# Reshaping a helical minibinder against ribosome-binding factor A

A tryptophan stands on a helix of Anatilimnocola ribosome-binding factor A, beside strands bearing leucines and charged side chains. This surface is our target site, and a 78-residue minibinder faces it with its first and third helices.

Target sequence: MRSLCADLSAEDGVDPRLLARGGNTDDRRKTWQLCSQVHDSLRLILAEAADERLQALEVREVLPVPNAAQLLVLLVPLDPLGDEERQATEAALNSAAGWIRSEVTRDITRKRAPRLLLQLLPGVPKTVS

Starting binder: SAEEFYRPLRIMLEVLRMYSPEDRGKKYDEFESRIRRVMEELREDPDNEEAIEEAESLMEEFLEILEEIKRELARRNQ

Folding the sequences together gives this model.
Amino acid sequence: MRSLCADLSAEDGVDPRLLARGGNTDDRRKTWQLCSQVHDSLRLILAEAADERLQALEVREVLPVPNAAQLLVLLVPLDPLGDEERQATEAALNSAAGWIRSEVTRDITRKRAPRLLLQLLPGVPKTVS
Amino acid sequence: SAEEFYRPLRIMLEVLRMYSPEDRGKKYDEFESRIRRVMEELREDPDNEEAIEEAESLMEEFLEILEEIKRELARRNQ
Repeated sequence: MRSLCADLSAEDGVDPRLLARGGNTDDRRKTWQLCSQVHDSLRLILAEAADERLQALEVREVLPVPNAAQLLVLLVPLDPLGDEERQATEAALNSAAGWIRSEVTRDITRKRAPRLLLQLLPGVPKTVS
Repeated sequence: SAEEFYRPLRIMLEVLRMYSPEDRGKKYDEFESRIRRVMEELREDPDNEEAIEEAESLMEEFLEILEEIKRELARRNQ
């Protein structure tokens, strides 16, 4: 249970929250850099997906929820979807989630891959001016 | 900077606004109030640890709200 937690900092008498505080500031910047990298990777991955329903999605944003260990991917259809098309697209995303995560992990070359949560949004008409 | 804390919170509100008021219900009103308060606290002090912790909690709560909305929409469209 405590094997890894007992490595270093607790025995030095340093408050772990203070150590995390200093790292959290730099980690937050690196987290947003990661989100940007994942965003760029996902754009290409979806465009090259075999399933046309995935090709028709735009990556609106990639957000930490709440940090680099778990990222929320907000996806918007390029064209409005009816209810049946939405359900099929969500099923396609669920089926491809493992593949998408694997491709993103390969692209960003990070030792620990973030968990990716894929969320299909209702969509916004592209011609709004 | 303050923008790094505002962006996810602002985007969460924008996403919820894409759903009808009926679908998001009163959860949106309470959620919006909490987000606005945290954004103001972070504007005044970007290192406010309590505000940062609340922002992270709101991000996790946002996931729960989205899943609930998605389930309700799926059930209604059956």

All structures here are predicted, and every binding outcome is computed from them rather than measured. Each mutant is built on, and compared with, the best design so far, the template.

## E49Y, E60V and K70N

The E49Y/E60V/K70N mutant is predicted to bind more tightly than the start and becomes the template. All three substitutions lie in helix 3. Position 49 moves from the target's Arg21 to its Ala20, and position 60 loses the target's Pro66. Asn70 hydrogen-bonds to the target's Gln119, which the lysine only grazed. That bond may explain the gain, though it is not isolated.

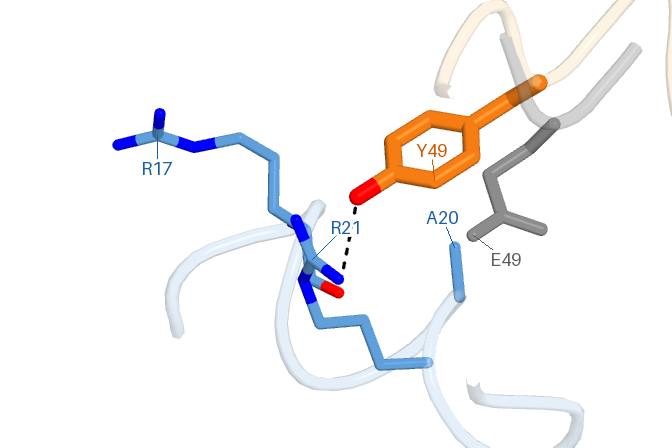
E49Y near target Arg17, Ala20 and Arg21, with the old side chain gray, the new one orange and target residues blue. Here and below, any dashes link polar atoms that lie close in one sampled model; the text follows the consensus of the predictions, so the two can differ.

## E4P

With E4P installed, the model gives a superior binder, and we keep it. The glutamate, by now, only brushes the target's Trp32; proline packs against it. Proline is tolerated in a helix's first turn, and its ring probably suits the flat indole. The pose shifts, bringing the binder's Phe5 onto that tryptophan too.

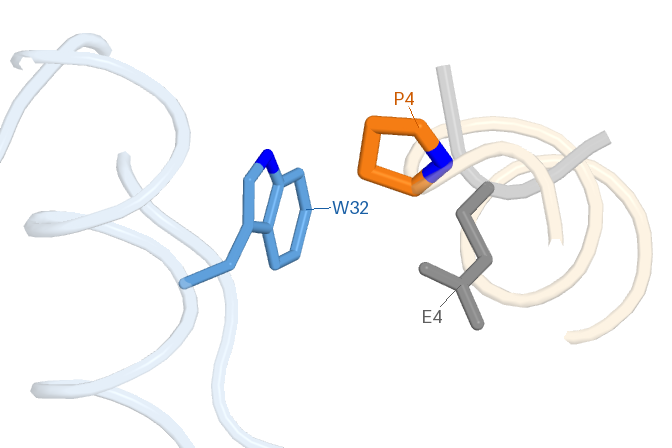
E4P beside target Trp32.

## F5Y, Y49E and L73Y

The F5Y/Y49E/L73Y mutant binds better in the prediction and becomes the template. Tyr5 keeps the phenylalanine's contact with the target's Trp32 but leaves its Arg28. That arginine forms a salt bridge with the binder's restored Glu49, where tyrosine had no steady partner. Position 73 makes no steady contact either way. The charge pairing plausibly helps, but the credit cannot be divided.

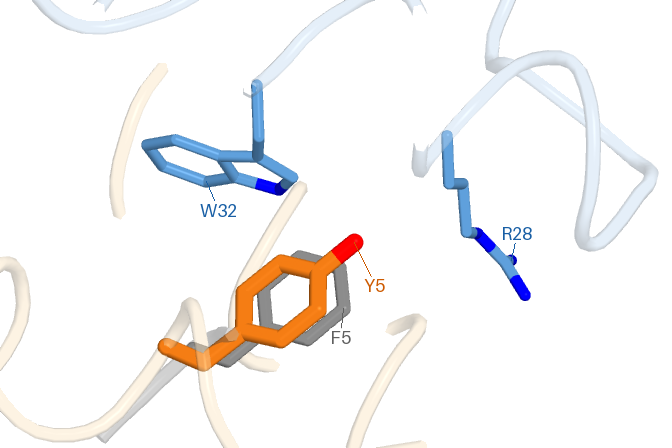
F5Y beside target Arg28 and Trp32.

## P4E, V60E and N70K

Applied to the template, P4E, V60E and N70K strongly disfavor predicted binding. Glu4 still touches the target's Trp32. Val60, now resting on the target's Val65 and Pro66, gives way to a glutamate reaching only the proline. Lys70 loses the asparagine's hydrogen bonds to the target's Gln119 and Ser3 backbone, and the pose shifts.

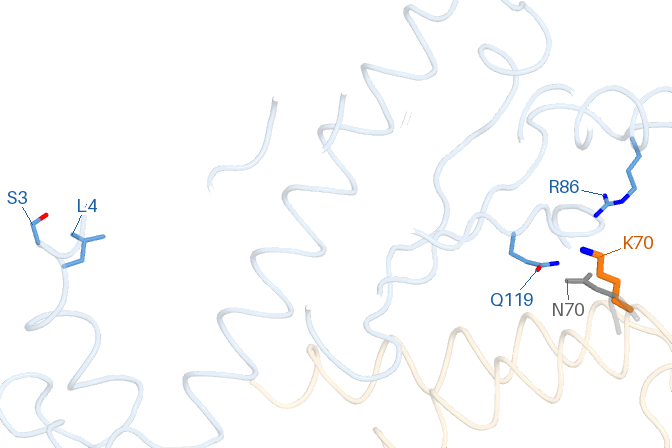
N70K among target Ser3, Leu4, Arg86 and Gln119.

## P8L, Y19R and E54K

We try P8L, Y19R and E54K; modelled binding drops sharply. Leu8 keeps the proline's partners, the target's Trp32 and Leu63, and position 54 stays off the interface. In the loop after helix 1, Arg19 loses the tyrosine's hydrogen bond to the target's Gln119 and its packing on Leu121 and Pro122. That is the likeliest cause, although the pose also moves.

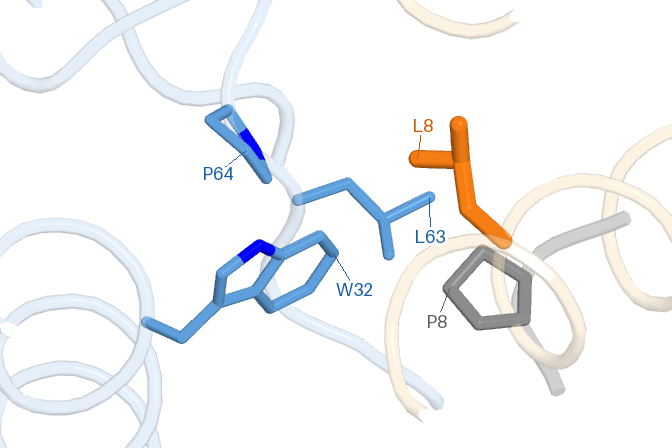
P8L near target Trp32, Leu63 and Pro64, with the old binder laid onto the new pose.

## P4E, Y5F and N70K

The P4E/Y5F/N70K mutant is expected to bind far less tightly. Glu4 stays on the target's Trp32, Phe5 leaves it for Arg28, and Lys70 again forfeits the asparagine's hydrogen bonds. Since Val60 is retained this time, it evidently cannot make up for these reversions.

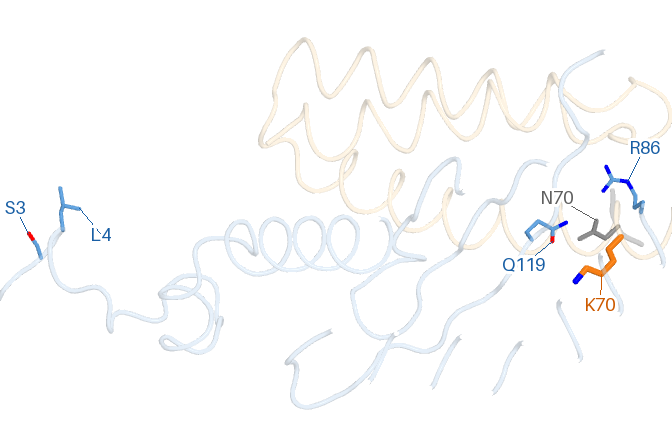
N70K with target Ser3, Leu4, Arg86 and Gln119.

## R71F

With R71F installed, the model gives an equivalent binder, so the template stands. The arginine only skims the target's Ser3 and the phenylalanine finds no steady partner, suggesting a peripheral position.

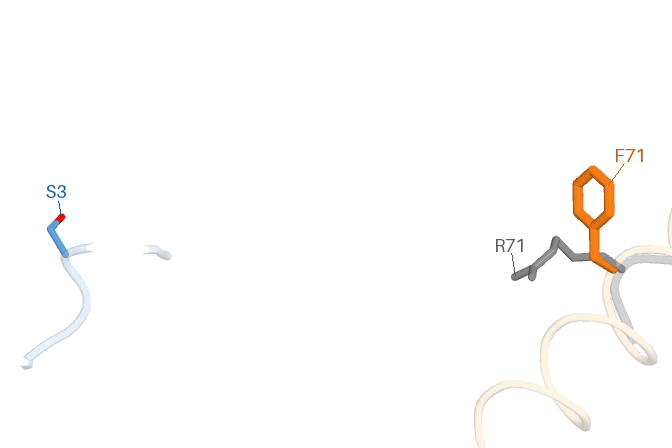
R71F near target Ser3.

## D23L, M59L and E67I

The D23L/M59L/E67I mutant binds about as well, by prediction, and is not adopted. Loop position 23 stays off the interface. Leu59 covers the same target residues as methionine, Trp32, Leu63 and Pro64, so either hydrophobe seems to serve. Ile67 gives up a salt bridge to the target's Arg2 and packing on its Leu4, with no evident net cost.

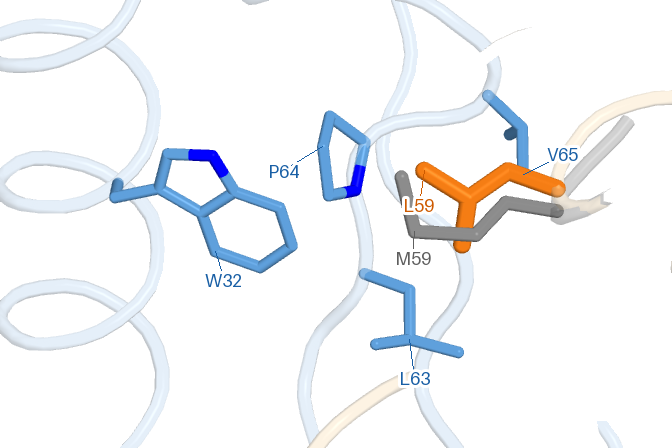
M59L near target Trp32, Leu63, Pro64 and Val65.

## V15M, Y19W and F62M

In the model, V15M, Y19W and F62M strongly disfavor binding. Met15 keeps the target's Leu121 and adds its Leu74, but Trp19 holds none of the tyrosine's contacts. Met62 loses the phenylalanine's seat on the target's Leu63, Leu72 and Leu74. A broad, rigid ring probably covers those strand leucines better than a flexible chain.

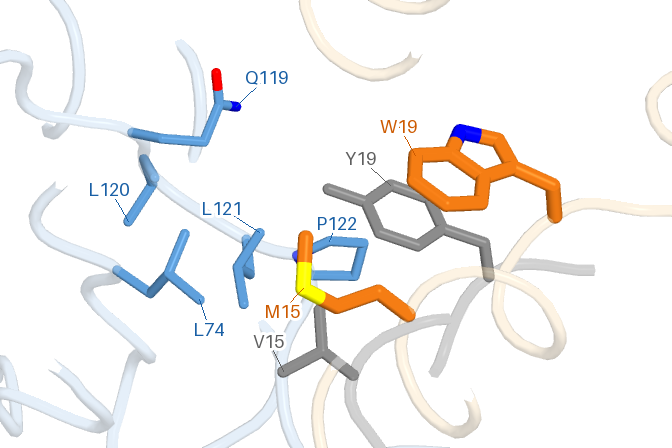
Y19W and V15M near target Leu74, Gln119, Leu120, Leu121 and Pro122.

## E53T

We try E53T; computed binding holds steady, and the template is unchanged. Both side chains make only glancing contact with the target's Arg28, so this charge appears dispensable.

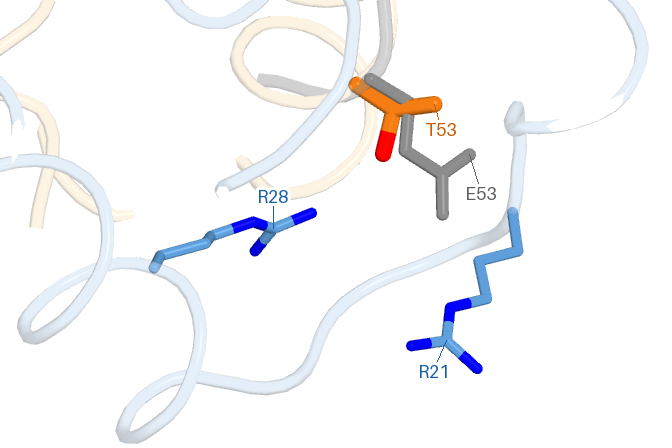
E53T near target Arg21 and Arg28.

## M39K, L63A and E67I

The M39K/L63A/E67I mutant is predicted to bind about as well as the template, which we retain. Position 39, in helix 2, has no steady target contact. The binder's Ala63 still touches the target's Val65 and Leu72 but no longer its Leu4 or Leu117, and Ile67 again drops the salt bridge. A new hydrogen bond from the binder's Asn70 to the target's Arg86 may compensate.

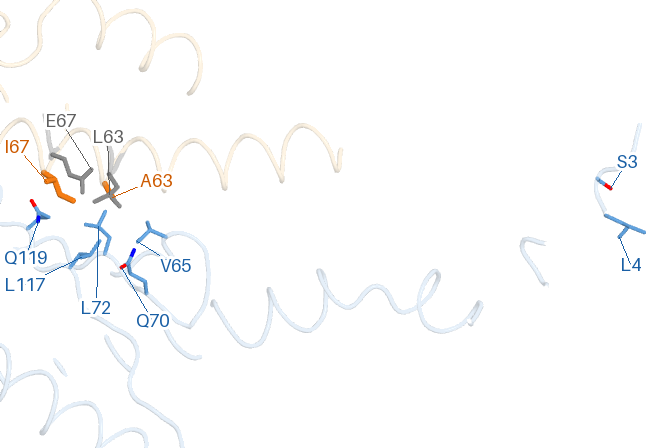
L63A and E67I near target Ser3, Leu4, Val65, Gln70, Leu72, Leu117 and Gln119.

## M18V, E53Q and L66H

With M18V, E53Q and L66H installed, the prediction is a far inferior binder. Met18 lies along the target's Leu121, Pro122 and Gly123; the shorter valine scarcely reaches the proline. Gln53 remains marginal. His66 keeps the leucine's packing on the target's Gln119 and adds hydrogen bonds to it and the Leu120 backbone, but the pose shifts. Those bonds apparently do not repay the lost packing.

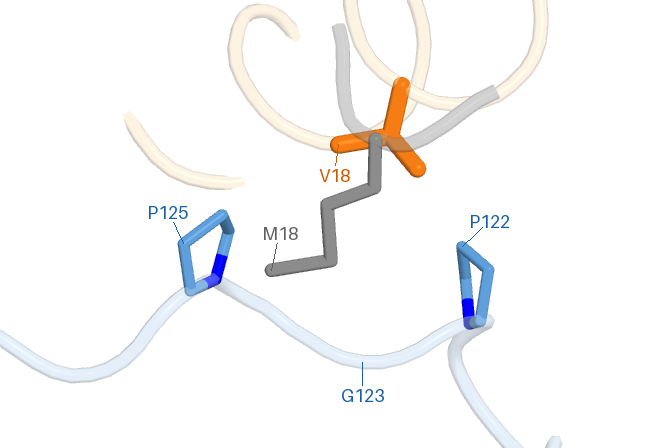
M18V near target Pro122, Gly123 and Pro125, with the old binder laid onto the new pose.

## E14L

The E14L mutant binds worse in the model. Glu14, in helix 1, forms a salt bridge with the target's Arg60, which leucine cannot replace. The binder's Met18 and Tyr19 also slip off the target's Leu121, so the bridge may help seat this end of the helix.

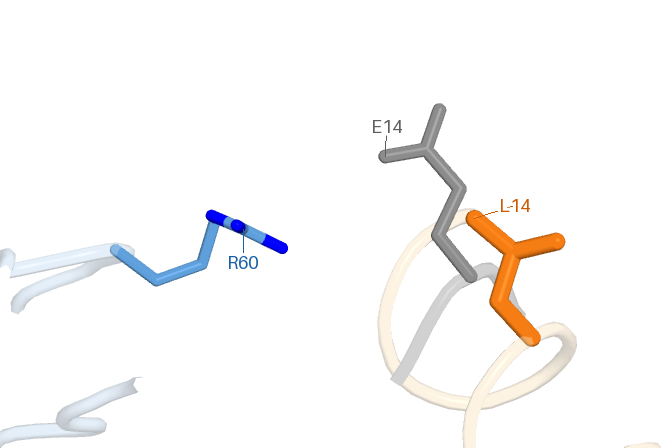
E14L beside target Arg60.

## P4M, Y5W and V15M

Applied together, P4M, Y5W and V15M strongly disfavor computed binding. Each larger side chain keeps its old partner and adds another on the target: Arg29 for Met4, Arg28 for Trp5 and Leu74 for Met15. Yet the pose shifts and the binder's Phe62 leaves the target's Leu63. The extra bulk may disturb the fit.

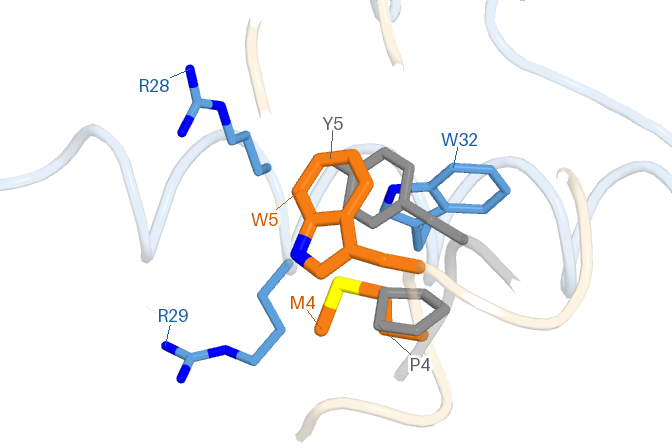
P4M and Y5W near target Arg28, Arg29 and Trp32.

## Y5E, E14F and V60I

We try Y5E, E14F and V60I; predicted binding falls steeply. Glu5 abandons the target's Trp32, Phe14 cannot form the salt bridge to its Arg60, and Ile60 loses its Val65 and Pro66. The pose shifts, and any of these losses could contribute.

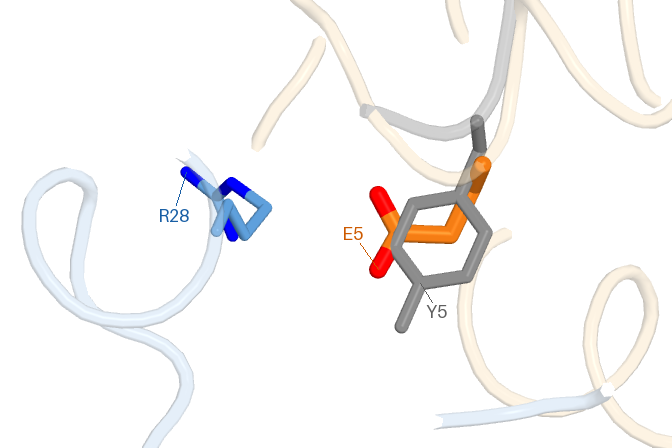
Y5E near target Arg28, with the old binder laid onto the new pose.

## R7E, E54N and E67K

The R7E/E54N/E67K mutant is expected to match the template and does not replace it. The charge reversals at 7 and 67 remove salt bridges to the target's Glu61 and Arg2, while position 54 stays uninvolved. The binder's Arg7 also sat near the target's Arg60, so relief of that repulsion may offset the loss.

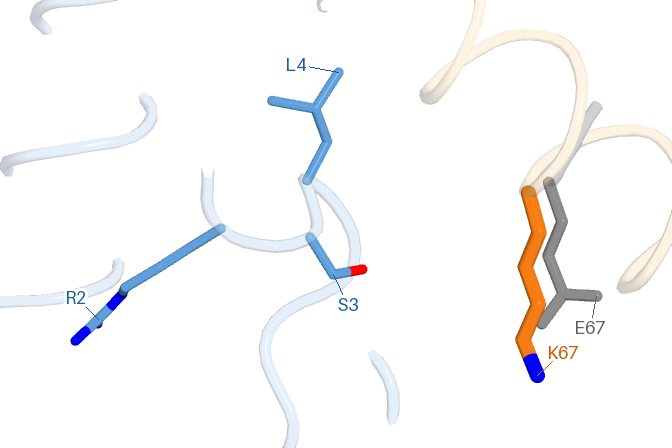
E67K near target Arg2, Ser3 and Leu4.

## I11T, E56R and N70Q

With I11T, E56R and N70Q installed, the model gives a much poorer binder. Thr11 keeps the target's Glu61 but loses the isoleucine's packing on its Arg60. Arg56 replaces a salt bridge to the target's Arg28 with a like charge. Gln70 still hydrogen-bonds to the target's Gln119 but not its Ser3, perhaps being too long to bridge both.

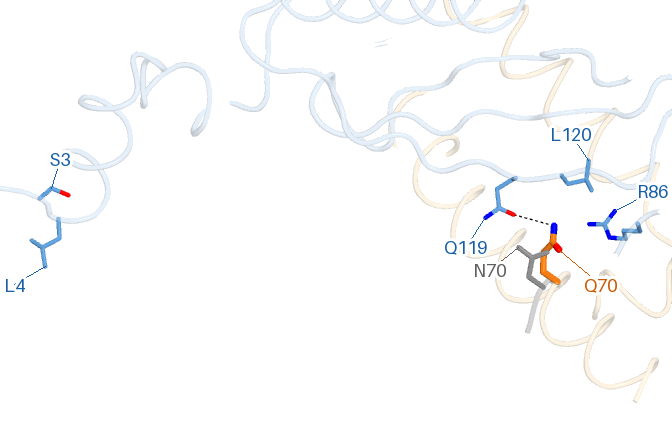
N70Q among target Ser3, Leu4, Arg86, Gln119 and Leu120.

## L63E, N70Y and N77Y

The L63E/N70Y/N77Y mutant is predicted to bind far worse, and its placement is too uncertain to read contacts. In the template, the binder's Leu63 sits among the target's Leu4, Val65, Leu72 and Leu117, an unlikely home for a charge. Tyrosine may not fit the hydrogen-bonding site of the binder's Asn70, whereas Asn77 hardly touches the target.

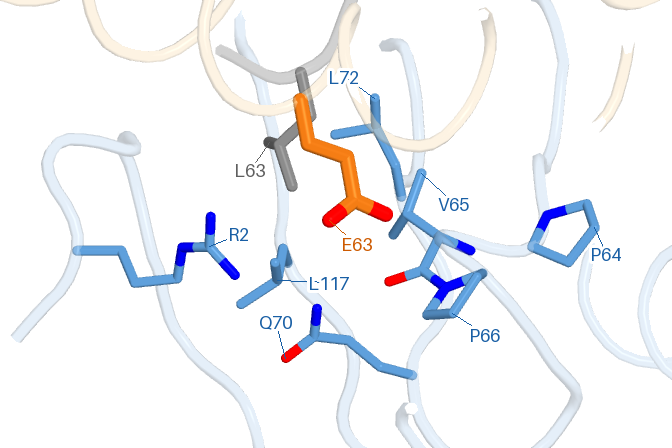
L63E near target Arg2, Pro64, Val65, Pro66, Gln70, Leu72 and Leu117, with the mutant laid onto the earlier design's pose.

## The resulting design

The best design is the template established by the third mutant, carrying E4P, F5Y, E60V, K70N and L73Y. It is predicted to bind far better than the start, with a confidently modelled interface.

Final binder: SAEPYYRPLRIMLEVLRMYSPEDRGKKYDEFESRIRRVMEELREDPDNEEAIEEAESLMVEFLEILEEINREYARRNQ

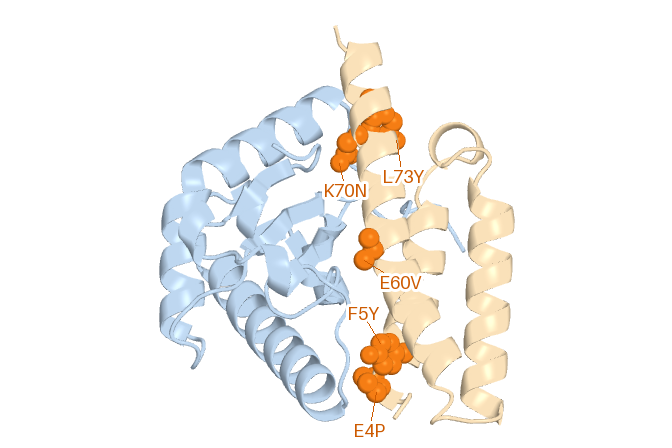
The final complex, with the target pale blue, the binder pale orange and side chains that differ from the start as orange spheres.

## What this target wants

The predictions favor rings against the target's Trp32, supplied by the binder's Pro4, Tyr5 and Pro8. They favor nonpolar cover along the target's strands and loops, from the binder's Ile11, Val15, Met18, Tyr19, Val60 and Phe62, with methionine or leucine at 59 and a nonpolar residue at 63. Among polar contacts, they favor the binder's Asn70 bridging the target's Ser3 and Gln119, Glu14 facing its Arg60, and Glu49 and Glu56 facing its Arg28. Only Pro4 and Glu14 are supported by single substitutions; the rest is inferred from combinations.

Binder positions 7, 53, 54, 67 and 71 look permissive. The predictions argue against extra bulk at 4, 5 and 15, shortening Met18, replacing Tyr19 or Phe62, lengthening Asn70, burying a charge at 63, or losing the acids that face the target's Arg28 and Arg60.